Designing a minibinder against a Chitinophagaceae four helix bundle protein

A tyrosine, able both to pack and to hydrogen bond, sits among the hydrophobic and charged side chains of this site on a four helix bundle protein from Chitinophagaceae. The binder is an 86-residue minibinder. Every structure and outcome here is a model's prediction, not a measurement.

Target sequence: MFLKLNHQKLDVYDASQRLVFECYKLCKSLPPEERFGMISQVRRAALSIHLNISEGASRKSQTERKRYYEIARGSIVELDASLDVANSLNYIRKEDISDLGKAIIRCFQILSGLMR

Starting binder: DDLEFLIEIISDFYDELKAKAIKNGGKDIKKYTKQFLKFSRSFYKEINGSGNFDLDYDDLEKKFENFSIKTFDKIYEIVIKKIKSQ

In silico complex, binder last:
């Protein structure tokens, strides 16, 4: 009860670290021609998600925390859209990135809860 | 290679934190150093399983009288060296 919000902050921190790991692992499967395109975009989005979650967790103001969490959630949507493009280009199959998908869903769900 | 993979993630995270620290005039350098060490420890454990990645912020703070961007750079080098020595 007393630590419910603290547990959610720890859970989303851990989920976003998993998300970073899975994104970098995914990028090893992308073709080298995407180094400065999709690879760069995916890596930057993953780090942005984790950094904004970390910033939000450190803020005392609920309004400031919500702002950082909104940015992180927006970066998750951007990441998911990039993965749709990667799938359409046949770089990946959704079945092969299920652990990343789990991390995306978990981050999104926890952030949405924290922003209420 | 797990070692190269770990170094790549850690270095990218370091670069992002350093950019934020420079942008705010170094005010949050201690906070970003703590984030960097926590991140590095967690990823070291993720890739290597168990293992002794015992670079604690409080121990490092005692070694450095002033925390600056230059101090952060030195801590980055210590982390990379420790990872490579495993």
């Amino acid at each position: 009860m007393f630590l419910k919000l603290n547990h959610q902050k720890l859970d989303v921190y851990d989920a976003s670290q998993r998300l970073v790991f899975e994104c970098y692992k995914l990028c090893k499967s992308l073709p080298p021609e995407e180094r400065f395109g999709m690879i760069s975009q995916v890596r930057r989005a993953a780090l942005s998600i984790h950094l904004n979650i970390s910033e939000g967790a450190s803020r005392k103001s609920q309004t400031e925390r919500k702002r950082y969490y909104e940015i992180a959630r927006g970066s998750i949507v951007e990441l998911d859209a990039s993965l749709d493009v990667a799938n359409s280009l046949n770089y990946i199959r959704k079945e092969d990135i299920s652990d990343l998908g789990k991390a995306i869903i978990r981050c999104f769900q926890i952030l949405s809860g924290l922003m209420r | 290679d797990d070692l190269e993979f770990l170094i790549e993630i850690i270095s990218d995270f370091y670069d992002e934190l350093k950019a934020k620290a420079i942008k705010n005039g170094g005010k949050d350098i201690k906070k970003y150093t703590k984030q960097f060490l926590k991140f590095s420890r967690s990823f070291y454990k993720e890739i290597n399983g168990s293992g002794n990645f015992d670079l604690d912020y409080d121990d490092l703070e005692k070694k450095f009288e002033n925390f600056s961007i230059k101090t952060f750079d030195k801590i980055y080098e210590i982390v990379i060296k420790k990872i490579k020595s495993q």

Each mutant is made from the working design, the best so far, and compared with it. Residues belong to the binder unless marked as the target's.

1. E8, in helix 1, forms a salt bridge with target R43. Is E8D a stronger or weaker binder than the working design? Prediction: neither, about on par. The shorter aspartate only grazes target Y24 and R43, so the bridge seems dispensable. E8 stays.

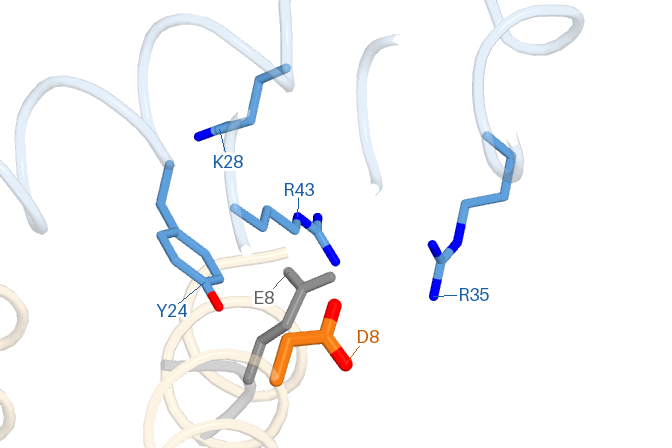
E8D near target Y24, K28 and R43, with the old side chain gray, the new one orange and target residues blue. The close-ups each come from a single predicted structure, whose polar contacts are dashed; a bond that most other predictions lack is treated as absent in the text.

2. F5, in helix 1, packs against target F21, Y24, K25 and K28. Does F5H damage the interface? Prediction: no, binding likely holds. Histidine keeps only the lysine contacts, but I9 now reaches target V20 and F21, perhaps compensating. F5 stays.

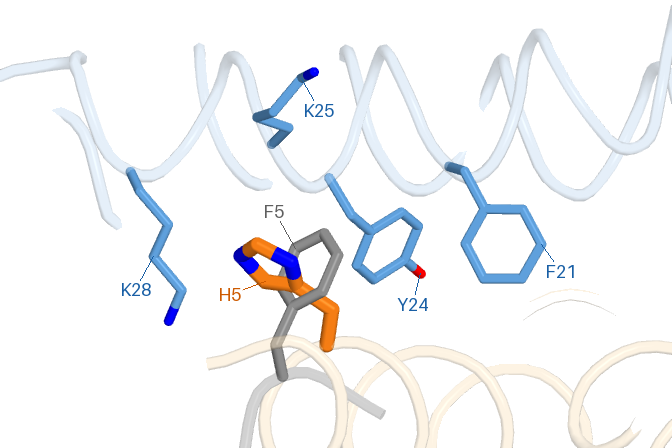
F5H beside target F21, Y24, K25 and K28.

3. L17, in helix 1, rests on target L51. Is L17V enhancing, neutral or detrimental for affinity? Prediction: neutral. Valine still reaches that leucine, so a smaller hydrophobic side chain apparently suffices. L17 stays.

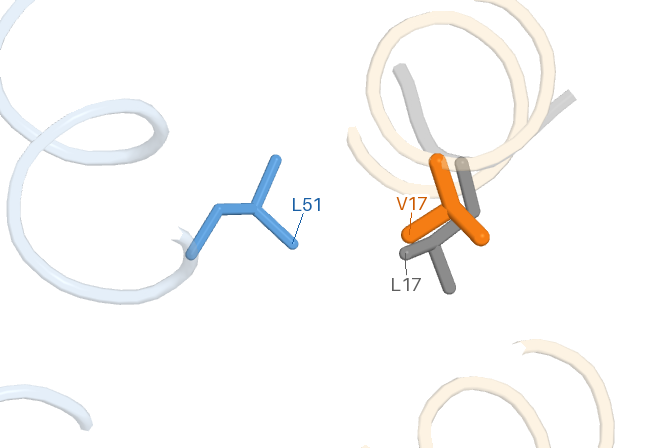
L17V beside target L51.

4. Does E8F, which replaces the salt-bridge partner of target R43, improve recognition? Prediction: no, recognition worsens. The ring lies against target Y24 and R43. Since aspartate loses the bridge harmlessly, the likelier problem is a bulky, nonpolar group in charged surroundings. E8 stays.

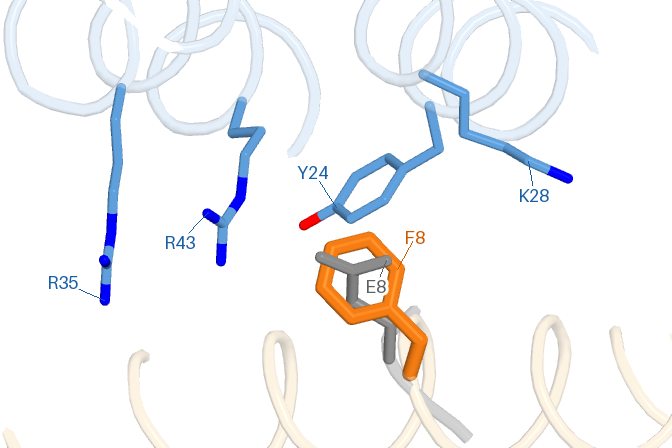
E8F near target Y24, K28 and R43.

5. F5 covers the patch around target F21, I9 in helix 1 touches target Y24, and I47 in helix 2 touches target F21. How would F5H+I9V+I47L change engagement? Prediction: it weakens, and the mutant is dropped. All keep their partners, and H5 adds a hydrogen bond to the target F21 backbone, so the contacts do not explain the loss. F5H alone is tolerated, which points to the other substitutions or the combination.

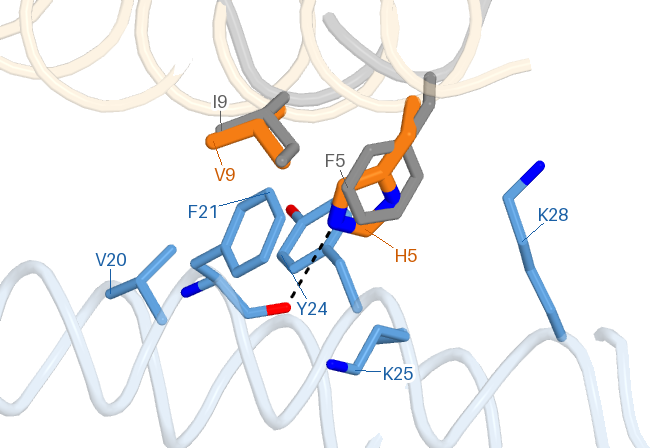
F5H and I9V near target V20, F21, Y24, K25 and K28.

6. I9 touches target Y24, E16 in helix 1 meets target R44 and L51, and F39 in helix 2 packs against target H50. Does I9F+E16Q+F39A make the binder less effective? Prediction: yes, and it is set aside. F9 spreads onto target V20, R43 and L47, but Q16 loses the salt bridge to target R44, A39 has no lasting contact, and D12 loses its hydrogen bond to target Y24. Crowding in one place and a gap in another may both contribute.

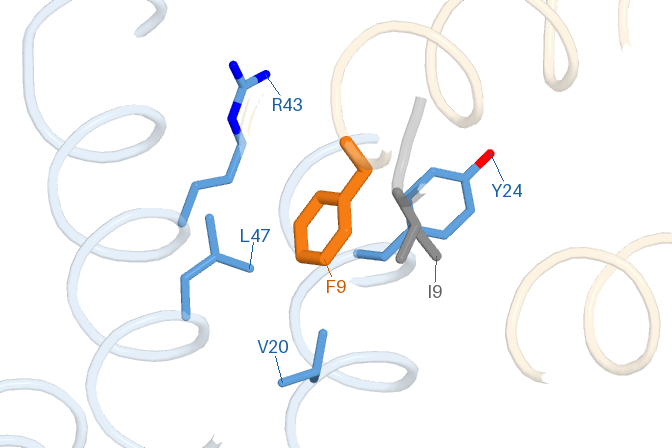
I9F among target V20, Y24, R43 and L47.

7. In helix 1, D12 hydrogen bonds to target Y24 and F13 packs against target H50 and L51, while I47 touches target F21. Is D12M+F13Y+I47N stronger or weaker? Prediction: weaker, so it is not kept. M12 turns to target R43 and L47, and Y13 adds target L47, but N47 and F5 both lose their packing on target F21. Uncovering that ring may outweigh the gains.

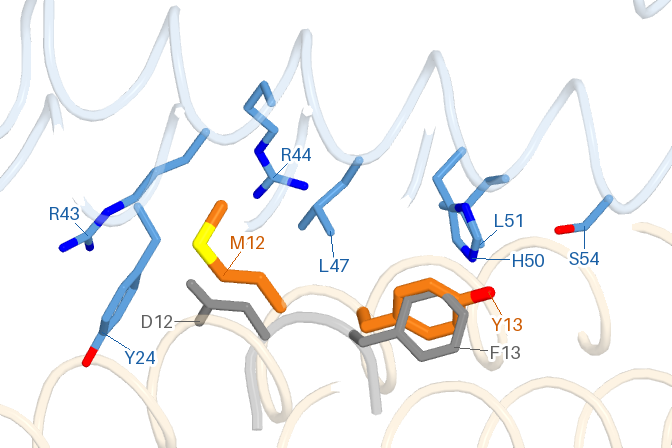
F13Y and D12M near target Y24, R43, L47, H50 and L51.

8. Q35, in helix 2, only brushes target S54 and E55. Does Q35F damage the interface? Prediction: no, it likely benefits binding greatly. Phenylalanine packs against target L51, S54, E55 and S58, and F13 gains target L47. The broad ring probably covers a stretch of helix that glutamine leaves exposed. This mutant becomes the working design.

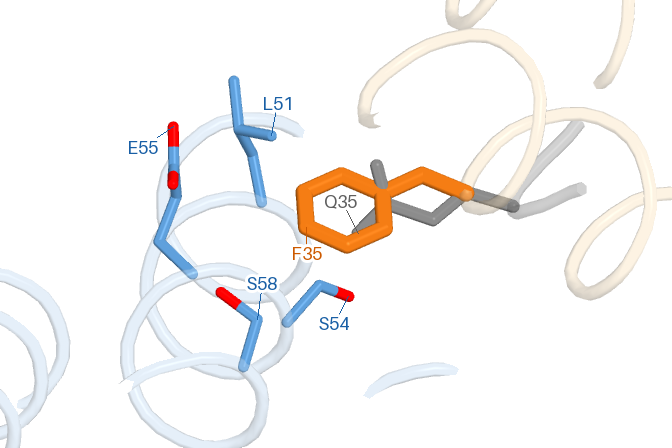
Q35F against target L51, S54, E55 and S58.

9. In helix 2, Y32 hydrogen bonds to target E55, S42 grazes target Y13 and Q17, and E46 forms a salt bridge with target R18. How would you classify Y32E+S42V+E46T for affinity? Prediction: detrimental, so it is discarded. V42 packs against target Q17, but T46 scarcely reaches target R18, and E32 puts a negative charge beside target E55. Repulsion is a plausible cause, though not an isolated one.

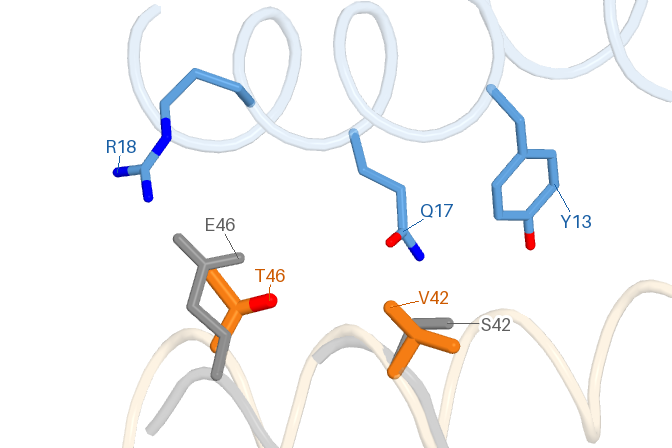
S42V and E46T near target Y13, Q17 and R18.

10. F5 and D12 both touch target Y24, and F43 in helix 2 packs against target Q17, V20 and F21. Does F5I+D12N+F43K improve recognition? Prediction: no, it is about the same. I5 holds target F21 and K25, N12 preserves the hydrogen bond, and K43 makes only glancing contact. Neither phenylalanine seems essential, and the working design stands.

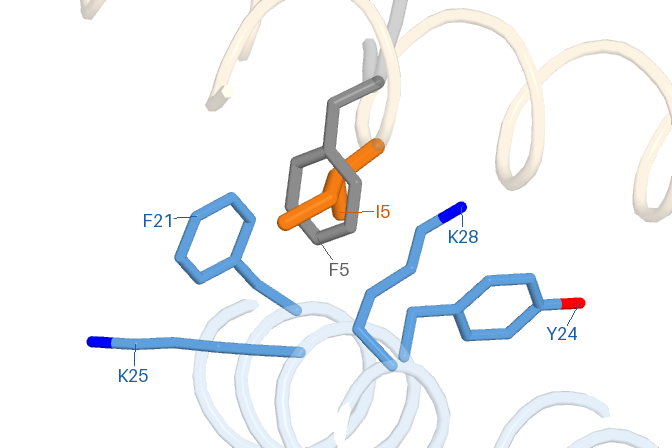
F5I near target F21, Y24, K25 and K28.

11. F35 lies on target L51, S54, E55 and S58. How would F35W change engagement? Prediction: it stays about level. Tryptophan holds target S54 and E55, while K20 gains a salt bridge to the latter. Either aromatic ring seems to serve, and F35 stays.

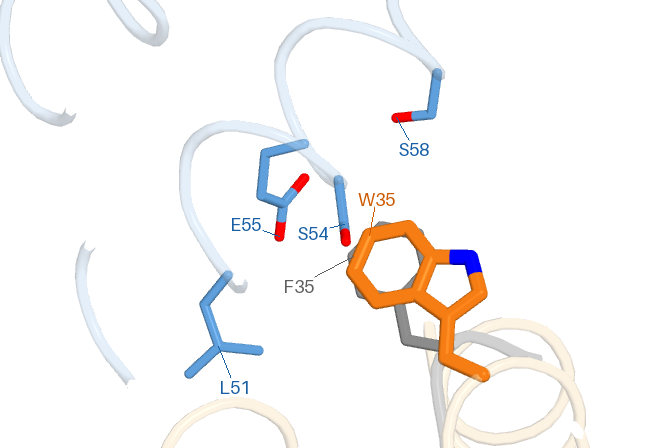
F35W beside target L51, S54, E55 and S58.

12. K38, in helix 2, rests on target Y13, and F43 on target Q17, V20 and F21. Does K38E+F43M make the binder less effective? Prediction: no, more effective. E38 makes only light contact, M43 keeps target Q17 and F21, and F39 and S42 gain packing on target V20 and Q17 respectively. Flexible methionine may let its neighbours settle, but the credit cannot be divided. Both substitutions join the working design.

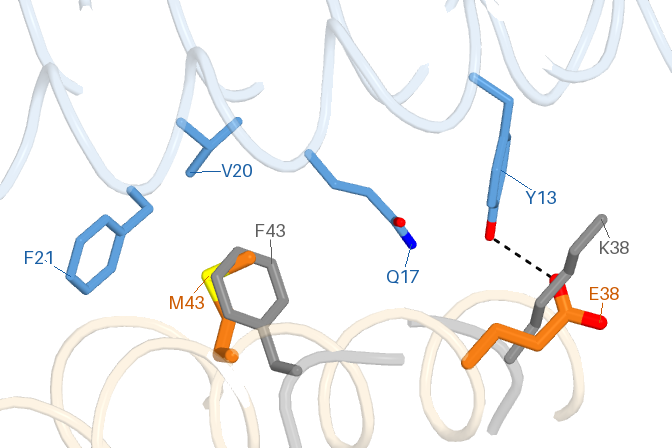
F43M and K38E near target Y13, Q17, V20 and F21.

13. I9 packs against target Y24, while E46 pairs with target R18 and touches target F21. Is I9E+E46A stronger or weaker? Prediction: far weaker, and it is dropped. No reliable bound arrangement emerges, so there are no contacts to read. A charge at a hydrophobic contact and a shortened side chain at 46 could each be costly.

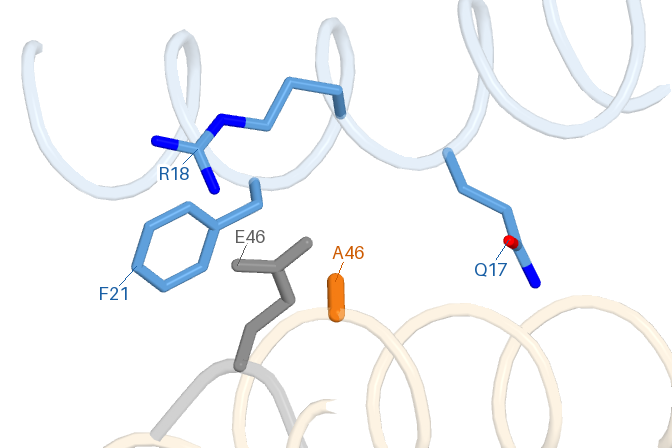
E46A with target Q17, R18 and F21.

14. I9 meets target Y24, and F35 meets target L51, S54 and E55. Does I9T+F35E damage the interface? Prediction: yes, binding likely suffers badly, and neither is kept. T9 still touches the tyrosine, but E35 trades the ring's packing for a like charge near target E55. That is the likelier culprit, although threonine may share the blame.

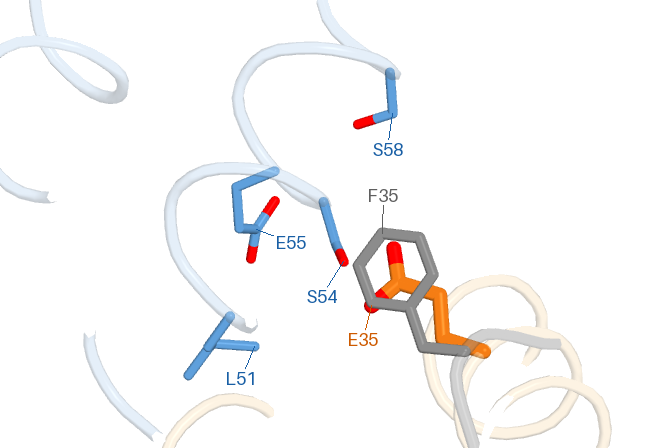
F35E near target L51, S54, E55 and S58.

15. D12 hydrogen bonds to target Y24, and F35 covers the surface beside target L51. Is D12I+F35N enhancing, neutral or detrimental for affinity? Prediction: strongly detrimental, so the working design stands. The model finds no dependable placement for the binder. Isoleucine cannot make the side-chain hydrogen bond and asparagine lacks the ring's breadth, so either could be responsible.

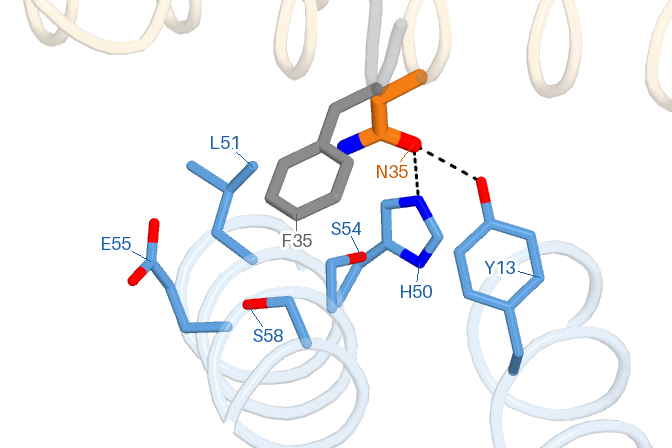
F35N with target H50, L51, S54, E55 and S58.

16. E16 now touches just target L51, E46 meets target R18 and F21, and I80 in helix 4 has no lasting target contact. Does E16M+E46I+I80V improve recognition? Prediction: yes, it improves. M16 packs against target L47, S48 and L51, I46 against target Q17, R18 and F21, and V80 still makes no steady contact. Wider hydrophobic packing probably outweighs the lost salt bridge to target R18, though no substitution is tested alone. All three join the working design.

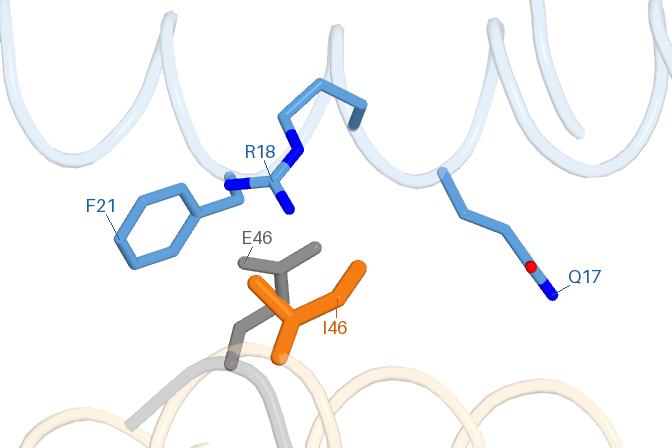
E46I against target Q17, R18 and F21.

17. A19 and N24, in helix 1, have no lasting target contact. How would A19E+N24D change engagement? Prediction: it is essentially unchanged, and neither is kept. E19 forms a salt bridge with target R44, while D24 stays free. An ion pair at the rim may add little because water competes for both charges.

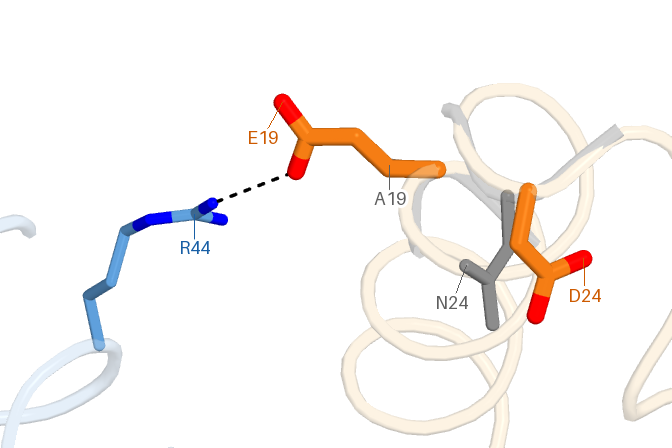
A19E and N24D with target R44.

18. S42 now hydrogen bonds to target Q17 and packs against it. Does S42G make the binder less effective? Prediction: no, about equally effective. Glycine loses most of that contact, but E38 makes a backbone hydrogen bond with the same glutamine and M43 gains target V20 and F21, possibly compensating. S42 stays.

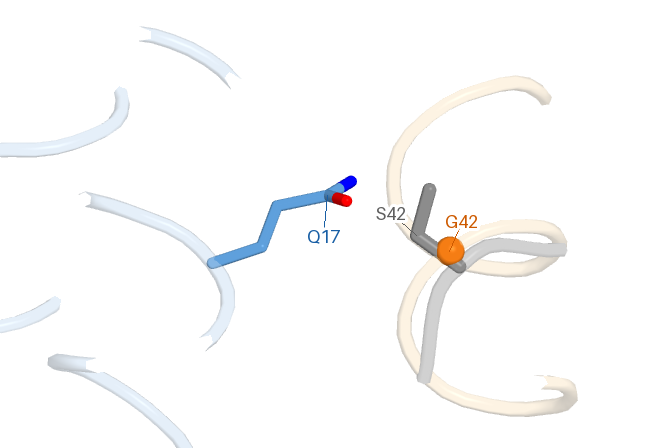
S42G beside target Q17.

19. L6 in helix 1 and D58 in helix 3 have no lasting target contact, while S42 bonds to target Q17. Is L6T+S42G+D58E stronger or weaker? Prediction: neither, about on par, so it is not adopted. T6 and E58 also stay clear, and M43 gains the same packing as with S42G alone, suggesting that the added substitutions matter little.

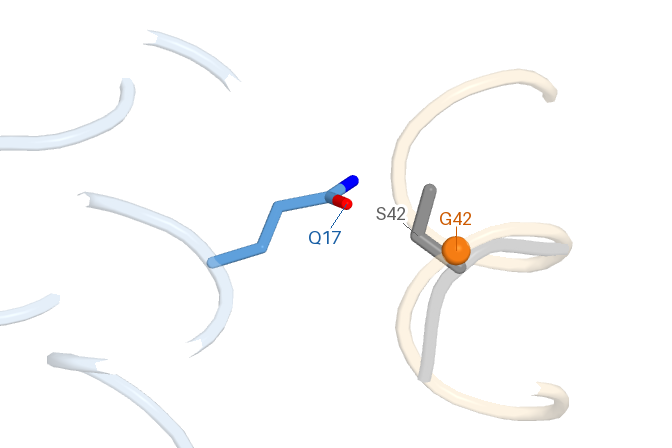
S42G near target Q17.

The best design is mutant 16, carrying E16M+Q35F+K38E+F43M+E46I+I80V. It ranks far above the start, with a confidently predicted interface.

Final binder: DDLEFLIEIISDFYDMLKAKAIKNGGKDIKKYTKFFLEFSRSMYKIINGSGNFDLDYDDLEKKFENFSIKTFDKIYEIVVKKIKSQ

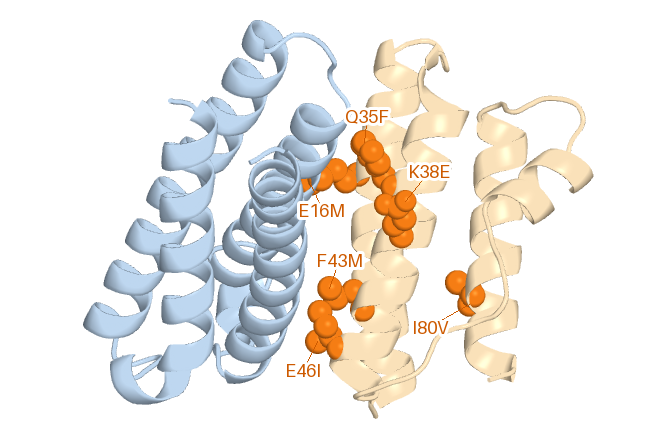
The final complex, with the target pale blue, the binder pale orange and side chains that differ from the start as orange spheres.

The predictions favor hydrophobic cover along both contacting helices of the binder. The clearest preference is an aromatic ring at 35, phenylalanine or tryptophan, over target S54 and E55. Nearby, F13, M16 and L17 surround target L51, and F39 meets target V20 and H50. Target F21 is covered by F5, I46 and I47, while target Y24 takes packing from I9 and a hydrogen bond from aspartate or asparagine at 12. Every mutant that alters 9 or 47 fares worse, though always with other substitutions present.

Positions 5, 17, 42 and 43 appear more forgiving, and salt bridges to target R43 and R44 seem to add little. The predictions argue against phenylalanine at 8 and, on evidence from combined substitutions, against acidic residues at 32 or 35 beside target E55, a charge at 9, and small polar replacements for the ring at 35.